Target, an acylphosphatase-like domain-containing protein from Hyphomicrobiales: MHNHYSTDVEGGAPVRRRYAISGRLEVASYLEFVAERARWLDIRGWVSADGSAVTLVAAGPEALVGALEMACTLGPLEALVETIEAVDEAGPVGNGFEVRGGVSR

Starting antibody Fv: VH: EVQLVQSGAEVKKPGSSVKVSCKASGGFFADDIISWVRQAPGQGLEWMGGILAGFGKTNYAQKFQGRVTITADESTSTAYMELSSLRSEDTAVYYCARFDLINPDDYSWGQGTLVTVSS VL: NFMLTQPHSVSESPGKTVTISCTRSSGNIEYYALYWYQQRPGSAPTTVIYRASERASGVPDRFSGSIDSSSNSASLTISGLKTEDEADYYCQSNDSERREMVFGGGTKLTVL

Folding the sequences together gives this model.
Amino acid sequence: MHNHYSTDVEGGAPVRRRYAISGRLEVASYLEFVAERARWLDIRGWVSADGSAVTLVAAGPEALVGALEMACTLGPLEALVETIEAVDEAGPVGNGFEVRGGVSR
Amino acid sequence: EVQLVQSGAEVKKPGSSVKVSCKASGGFFADDIISWVRQAPGQGLEWMGGILAGFGKTNYAQKFQGRVTITADESTSTAYMELSSLRSEDTAVYYCARFDLINPDDYSWGQGTLVTVSS
Amino acid sequence: NFMLTQPHSVSESPGKTVTISCTRSSGNIEYYALYWYQQRPGSAPTTVIYRASERASGVPDRFSGSIDSSSNSASLTISGLKTEDEADYYCQSNDSERREMVFGGGTKLTVL
């Protein structure tokens, strides 16, 4: 039993982060890759693209947001992520996780 | 490649419960999703539910909500699926399947566990 | 949510080529990871194709996967068909909003 301390009280202190991601991405599939993982990790926020530039806003326990960041850095096989830069997200982050505008669903 | 090894076949009476285990050889899979999929004789694959193993987050197919409980023990790299109030139509082979959330193209299936529900 | 639709069965002679389709009911099939599994009688499924077109380790190159965007479908193509290819084949993709695996109904391939 890996119990009461393992994942640490729901994955650590809450954080809100904004990521700028660029590289050689199949943008529509990259956005869905991100959303799938964010939803499984129960992370709030959104992801969108402007051309080949991807913005991710993620809010949740630090360990879970860190896991999402690692997945986004690796990306799916077809993606080559060249940069991923993070800053704190200043404003509040709404409920759920959405793929915003930019690409056809 | 990670191997998933499941517990052995079970014969159960209606109304009882069964608990099937799925051990991931080769290490810890905290960021893995372990899904349970069953297959009745002559039928297709039916998803029952899954767990994000290291964090205990579960989701269940609506059909099984209330009867299925999926758990994971990180220290032994083992997931469990318990199905209660068994009926004859629960006779099936039960599979675990692993999807690595961080390494997106790492996936595998257990060998299956036959559960027979009969009087 | 969405469904994946496969033909119930297909058959073809040894040495020939067969194609098994998998049509997605909503959402652009190109955007989502799609997997193909082979299940021989009495055996667990094994992965043949991941991410629509990539062969899993050890899978012969006569197996290939492709996408047809106009019909919103994926295809598994097996050339040089062998009797050992006789199996059930399933396509699968994830529903990220519901956090669940979605399987096609399966296709029984008979090699005559």

Binder residues are marked HC (heavy chain) or LC (light chain), and unmarked residues belong to the target. Numbering is sequential along each chain. All structures and binding effects are computed, and would need confirming by experiment.

The site is largely helical. The heavy chain covers a hydrophobic patch of Trp40, Leu41, Leu64, Ala67, Met70 and Ala71. The light chain meets the charged Glu32, Glu36 and Arg39, and the loop from Pro76 to Glu78. The starting design is the first parent sequence.

## Trial 1

HC Lys57Ile/HC Leu101Gln/LC Tyr31Asp is predicted to diminish binding sharply. No reliable pose emerges, so the old contacts are the only guide. Isoleucine cannot keep the HC Lys57 salt bridge to Asp42, and polar glutamine probably suits Trp40 and Leu41 less well than leucine.

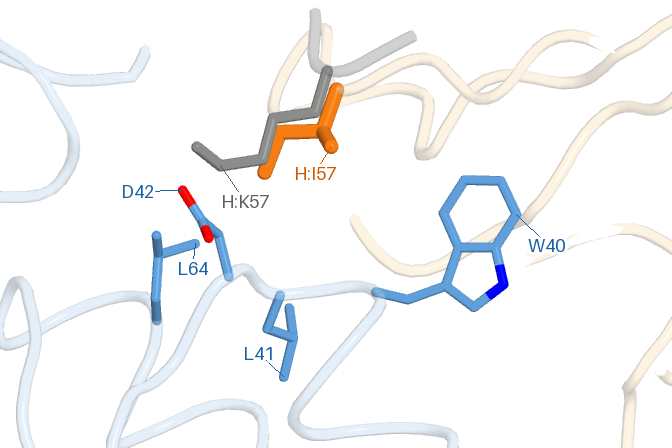
HC Lys57Ile, laid onto the parent pose near Leu41 and Asp42, with the old side chain gray, the new one orange and target residues blue. The close-ups each come from a single predicted structure, whose polar contacts are dashed; the text follows the consensus of the predictions, so the two can differ.

## Trial 2

HC Asp31His/HC Phe99Arg scores far above the parent sequence and is carried forward. HC Phe99 only grazed Glu36 and Arg37, whereas arginine forms a salt bridge with Glu36, apparently outweighing repulsion from Arg37. HC His31 brushes Met70, where aspartate had no lasting contact, and HC Phe55 leaves Thr7. The salt bridge is a plausible contributor, but neither mutation is tested alone.

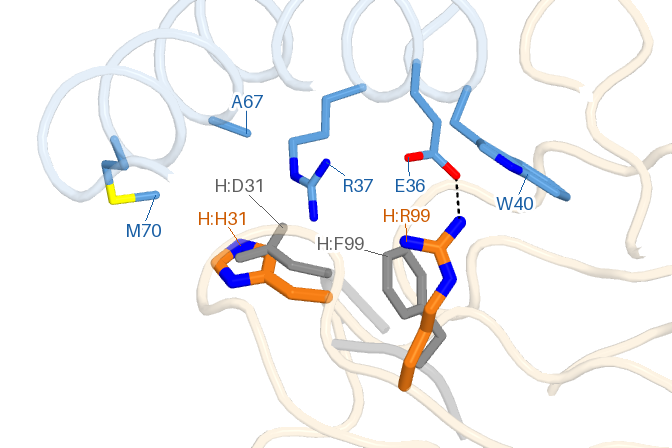
HC Asp31His/HC Phe99Arg with Glu36, Arg37 and Met70.

## Trial 3

With HC Ile33Val/LC Tyr31His/LC Arg99His, computed binding goes down steeply. HC Val33 still touches Trp40, but the antibody docks differently. LC residue 31 moves from Ala28, Val103 and Ser104 to the stretch around Phe97. LC residue 99 gives up Trp40 and a hydrogen bond to the Arg39 backbone, which may have helped set the pose.

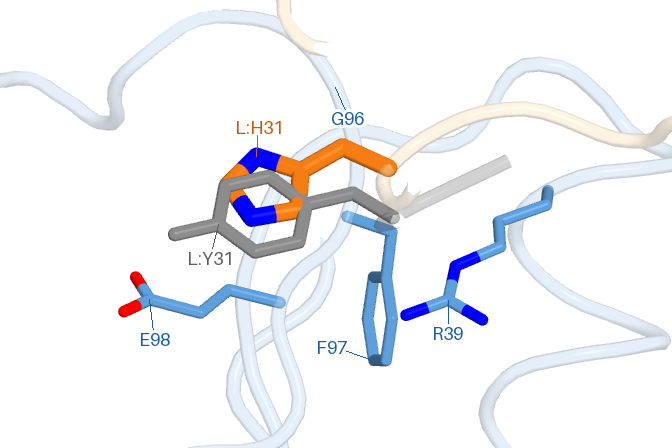
LC Tyr31His near Gly96, Phe97 and Glu98, with the parent laid onto the new pose.

## Trial 4

HC Gly50Leu/HC Leu101Glu/LC Glu54Trp is predicted to be strongly deleterious. The pose is uncertain. Glutamate would put a charge where HC Leu101 rests against Leu41, while the bulkier HC Leu50 and LC Trp54 might crowd Trp40 and Leu77, respectively.

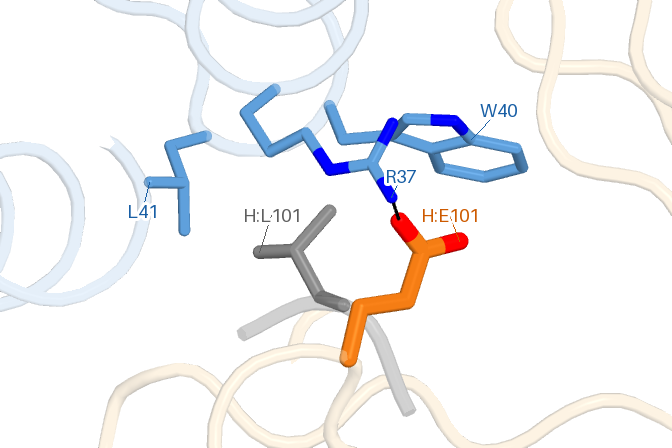
HC Leu101Glu with Arg37, Trp40 and Leu41.

## Trial 5

HC Lys57Thr/HC Asn103Asp is predicted to bind more weakly. In a different pose, HC residue 57 trades Asp42 for Leu64, and HC residue 103 loses its faint contact with Leu74. Removing a positive charge beside Asp42 may be part of the cost.

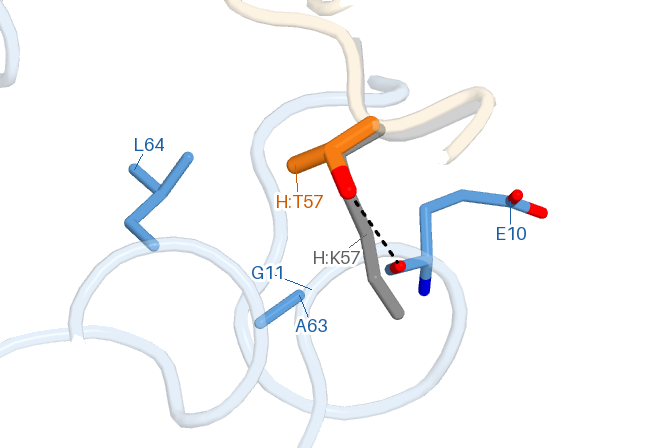
HC Lys57Thr near Ala63 and Leu64, with the parent laid onto the new pose.

## Trial 6

LC Glu54Met/LC Arg99Gln scores far below the parent sequence. The antibody reorients, and LC residue 54 loses Leu77. LC Gln99, like histidine earlier, lies against Asp42 and Pro61 instead of Arg39 and Trp40, suggesting that this position prefers a long, positive side chain.

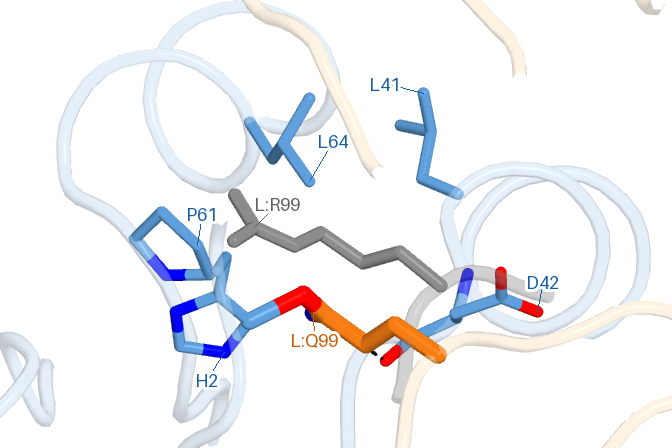
LC Arg99Gln near Asp42 and Pro61, with the parent laid onto the new pose.

## Trial 7

HC Leu52Val/HC Asn103Phe/LC Gly27Tyr is predicted to bind much more weakly. In the changed pose, the shorter HC Val52 loses Trp40 and only skims Leu41. HC Phe103 reaches Leu77 and LC Tyr27 reaches Asn95, replacing marginal contacts, but apparently without compensating.

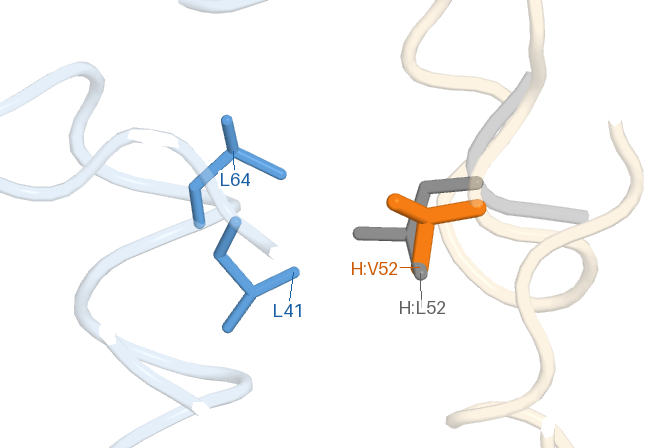
HC Leu52Val near Leu41 and Leu64, with the parent laid onto the new pose.

## Trial 8

For HC Ile33Met/LC Glu30Asn/LC Ser96Trp, computed binding goes far down. No dependable pose is found. In the parent sequence, the small LC Ser96 hydrogen-bonds to Glu32 and Arg39, a polar niche that tryptophan probably overfills. Methionine may also disturb the fit of HC residue 33 against Trp40.

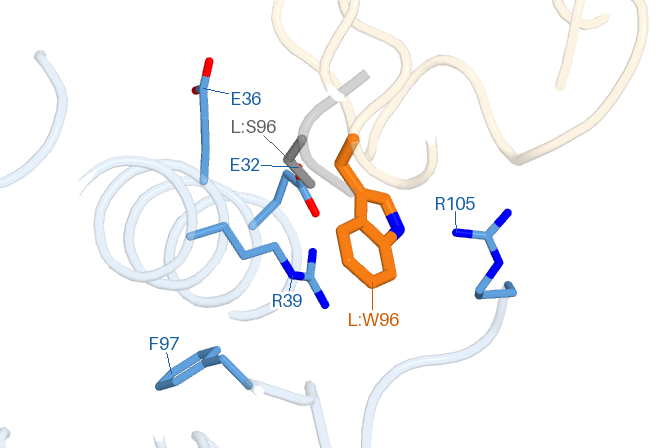
LC Ser96Trp, laid onto the parent pose near Glu32, Glu36 and Arg39.

## Trial 9

LC Arg51Lys/LC Arg99Gln is predicted to diminish binding greatly. LC residue 51 exchanges its Glu78 salt bridge for bridges to Glu32 and Glu36 in another pose, and LC Gln99 again abandons Arg39 and Trp40. The repeat casts suspicion on glutamine without isolating it.

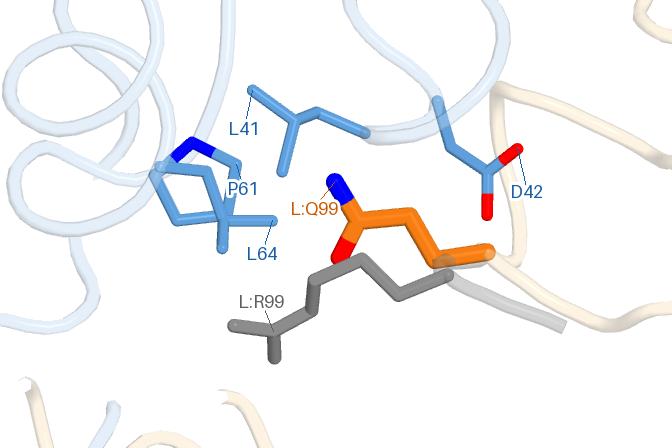
LC Arg99Gln near Leu41, Asp42 and Pro61, with the parent laid onto the new pose.

## Trial 10

HC Ile102Tyr alone is predicted to be highly deleterious. Isoleucine nestles among Ala67, Met70 and Ala71. Tyrosine keeps only Ala67 of these, in a new pose where its backbone hydrogen-bonds to Arg37. This hydrophobic surface seems poorly suited to a large ring with a polar tip.

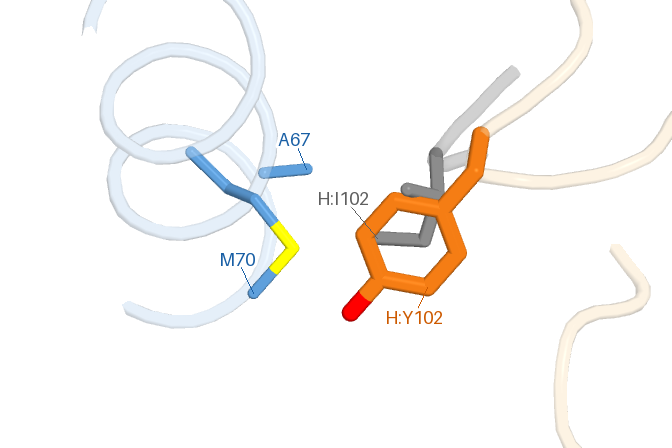
HC Ile102Tyr near Ala67 and Met70, with the parent laid onto the new pose.

## Trial 11

HC Lys57Arg/HC Arg99Gln/LC Arg99Lys scores far below the parent sequence. Neutral HC Gln99 contacts Trp40 and cannot keep the Glu36 salt bridge, a likely cost. With the antibody repositioned, HC residue 57 leaves Asp42 for Pro61 and Leu64, and LC Lys99 lands near the like-charged Arg44.

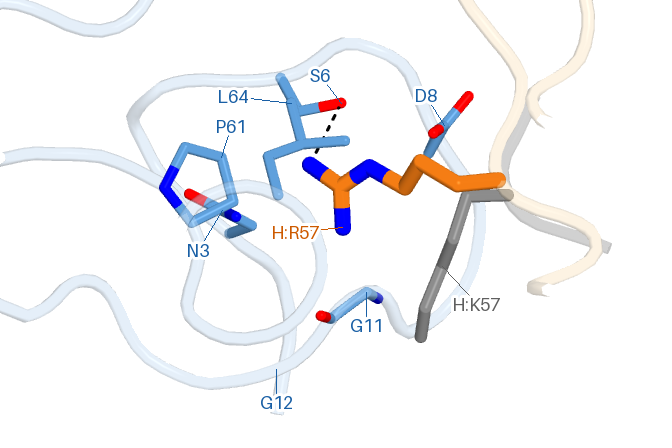
HC Lys57Arg near Pro61 and Leu64, with the parent laid onto the new pose.

## Trial 12

LC Tyr31Ser/LC Arg51Tyr/LC Asn94Asp is predicted to be roughly neutral, and the parent sequence stays. Gains and losses appear to cancel as the pose shifts. LC Tyr51 replaces the Glu78 salt bridge with hydrogen bonds to Glu36 and Arg37, and the LC Ser31 backbone bonds to Arg39. However, LC Asp94 puts a negative charge beside Glu36, formerly a hydrogen-bond partner, and the heavy chain loses packing at Leu41 while gaining some at Met70.

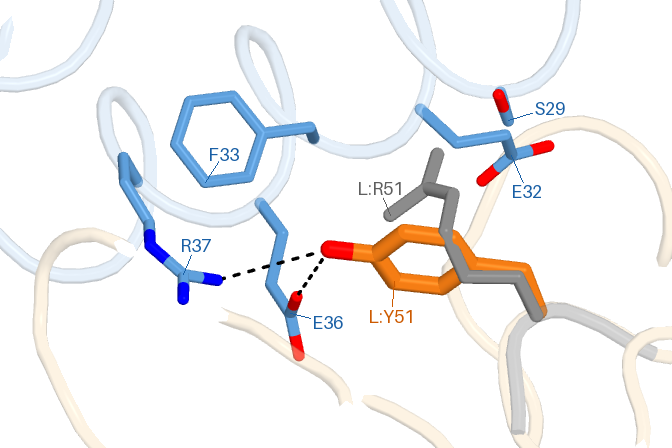
LC Arg51Tyr near Phe33, Glu36 and Arg37, with the parent laid onto the new pose.

## Trial 13

HC Pro104Asp is predicted to boost binding and joins the parent sequence. Proline scarcely reached Phe33. Aspartate sits against Phe33 and Pro76 and hydrogen-bonds to the Leu77 backbone. This hold on the loop seems worth more than any repulsion from nearby Glu78.

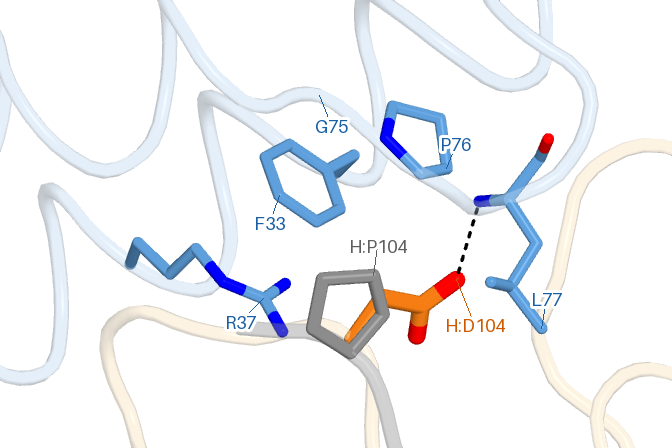
HC Pro104Asp with Phe33, Pro76 and Leu77.

## Trial 14

With HC Lys57Thr/HC Ile102Val/LC Glu97Arg, the antibody is predicted to bind far more weakly. The pose slips, breaking salt bridges from HC Lys57 to Asp42, LC Glu97 to Arg105 and the unchanged LC Arg51 to Glu78. HC Val102 only grazes Met70 and Leu74, so valine may be too small where tyrosine seemed too large.

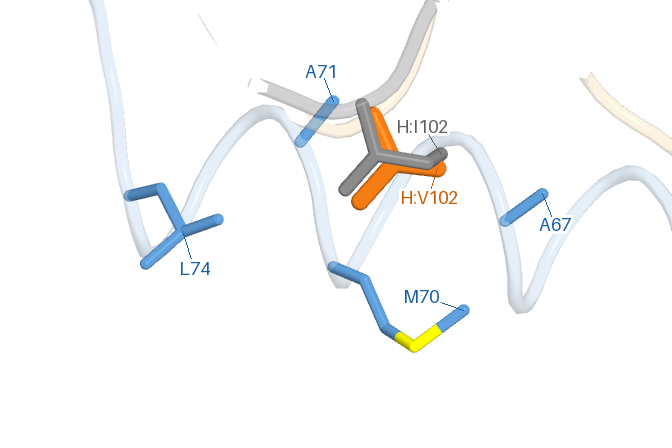
HC Ile102Val with Ala67, Met70, Ala71 and Leu74.

## Trial 15

HC Ile33Phe/HC Phe55Val sends computed binding sharply down. Without a trustworthy pose, the explanation is tentative: phenylalanine may crowd Trp40, while valine may fall short of Leu64, which the HC Phe55 ring covered.

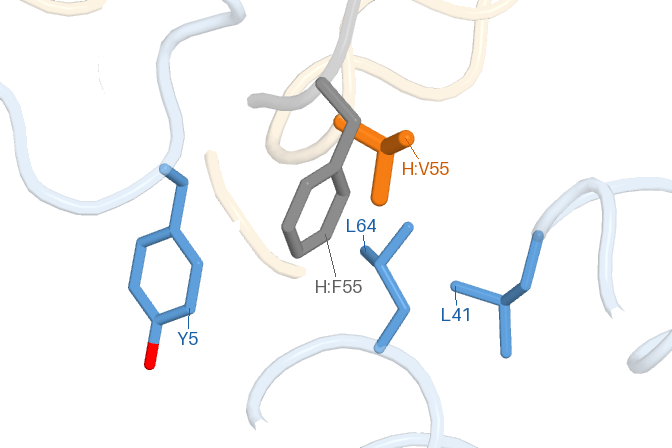
HC Phe55Val, laid onto the parent pose near Leu41 and Leu64.

## Trial 16

HC Ile33Leu/HC Phe55Ser/HC Tyr107His is predicted to be severely deleterious. The antibody docks differently, with HC Leu33 off Trp40 and HC Ser55 off Leu64. HC residue 107 has no persistent contact before or after, so lost hydrophobic packing is the simplest inference.

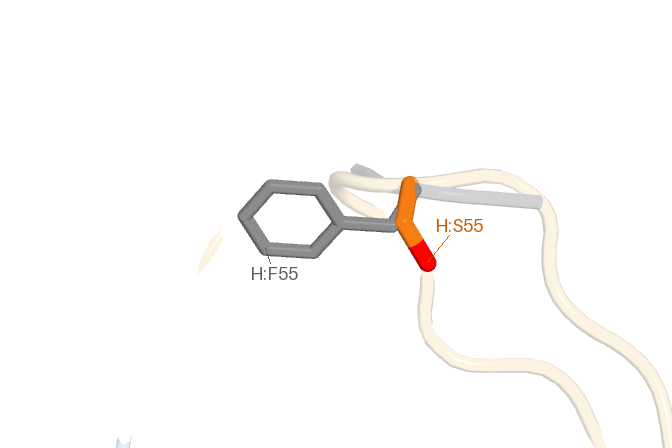
HC Phe55Ser, with the parent laid onto the new pose and no target residue close enough to draw.

## Trial 17

HC His31Phe/HC Asn103Thr/LC Arg99Lys is predicted to bind more tightly and is kept. HC Phe31 rests on Leu41 and Ala67, where histidine only brushed Met70. HC Thr103 turns a glancing contact with Arg37 into a hydrogen bond from its own backbone. LC Lys99 retains Arg39 and Trp40 and adds a salt bridge to Asp42. The credit cannot be divided, but the result suggests that this lysine was not by itself the problem in trial 11.

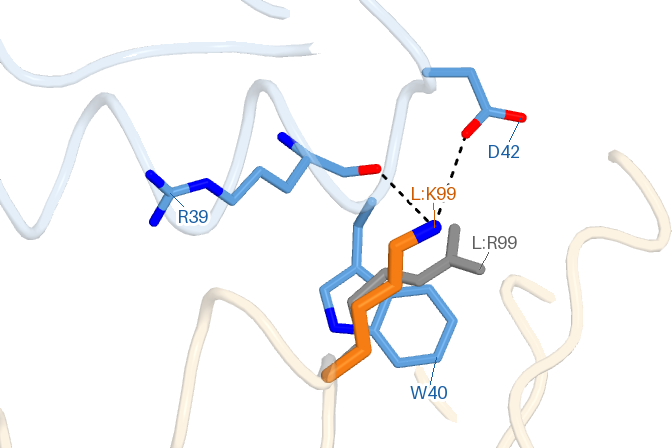
LC Arg99Lys with Arg39, Trp40 and Asp42.

## What the predictions favor

The best design carries HC Asp31Phe/HC Phe99Arg/HC Asn103Thr/HC Pro104Asp/LC Arg99Lys. It scores far above the start, with a confidently modelled interface.

Final sequence: VH: EVQLVQSGAEVKKPGSSVKVSCKASGGFFAFDIISWVRQAPGQGLEWMGGILAGFGKTNYAQKFQGRVTITADESTSTAYMELSSLRSEDTAVYYCARRDLITDDDYSWGQGTLVTVSS VL: NFMLTQPHSVSESPGKTVTISCTRSSGNIEYYALYWYQQRPGSAPTTVIYRASERASGVPDRFSGSIDSSSNSASLTISGLKTEDEADYYCQSNDSERKEMVFGGGTKLTVL

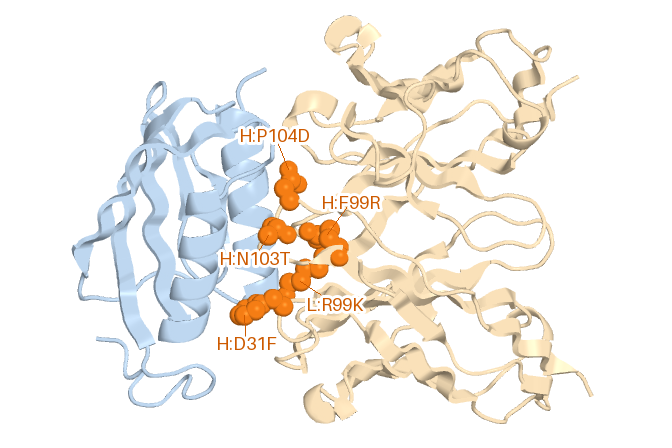
The final complex, with the target pale blue, the binder pale orange and side chains that differ from the start as orange spheres.

The predictions favor closely fitted hydrophobic side chains on the helical patch: HC Ile33, HC Leu52 and HC Leu101 around Trp40, HC Phe31 and HC Phe55 over Leu41, Ala67 and Leu64, and HC Ile102 against Ala67, Met70 and Ala71.

Around that patch they favor complementary charges: HC Arg99 for Glu36, HC Lys57 and LC Lys99 for Asp42, and LC Arg51 for Glu78. Short polar side chains supply hydrogen bonds, from HC Asp104 to the Leu77 backbone, LC Asn94 to Glu36, and LC Ser96 to Glu32 and Arg39.

They disfavor resizing the established hydrophobic contacts, making HC residue 101 polar, adding bulk at LC residue 96, and removing positive charge at HC residue 57 or either chain's residue 99. Only the gain from HC Pro104Asp and the loss from HC Ile102Tyr rest on single mutations; the other preferences are inferred from combinations.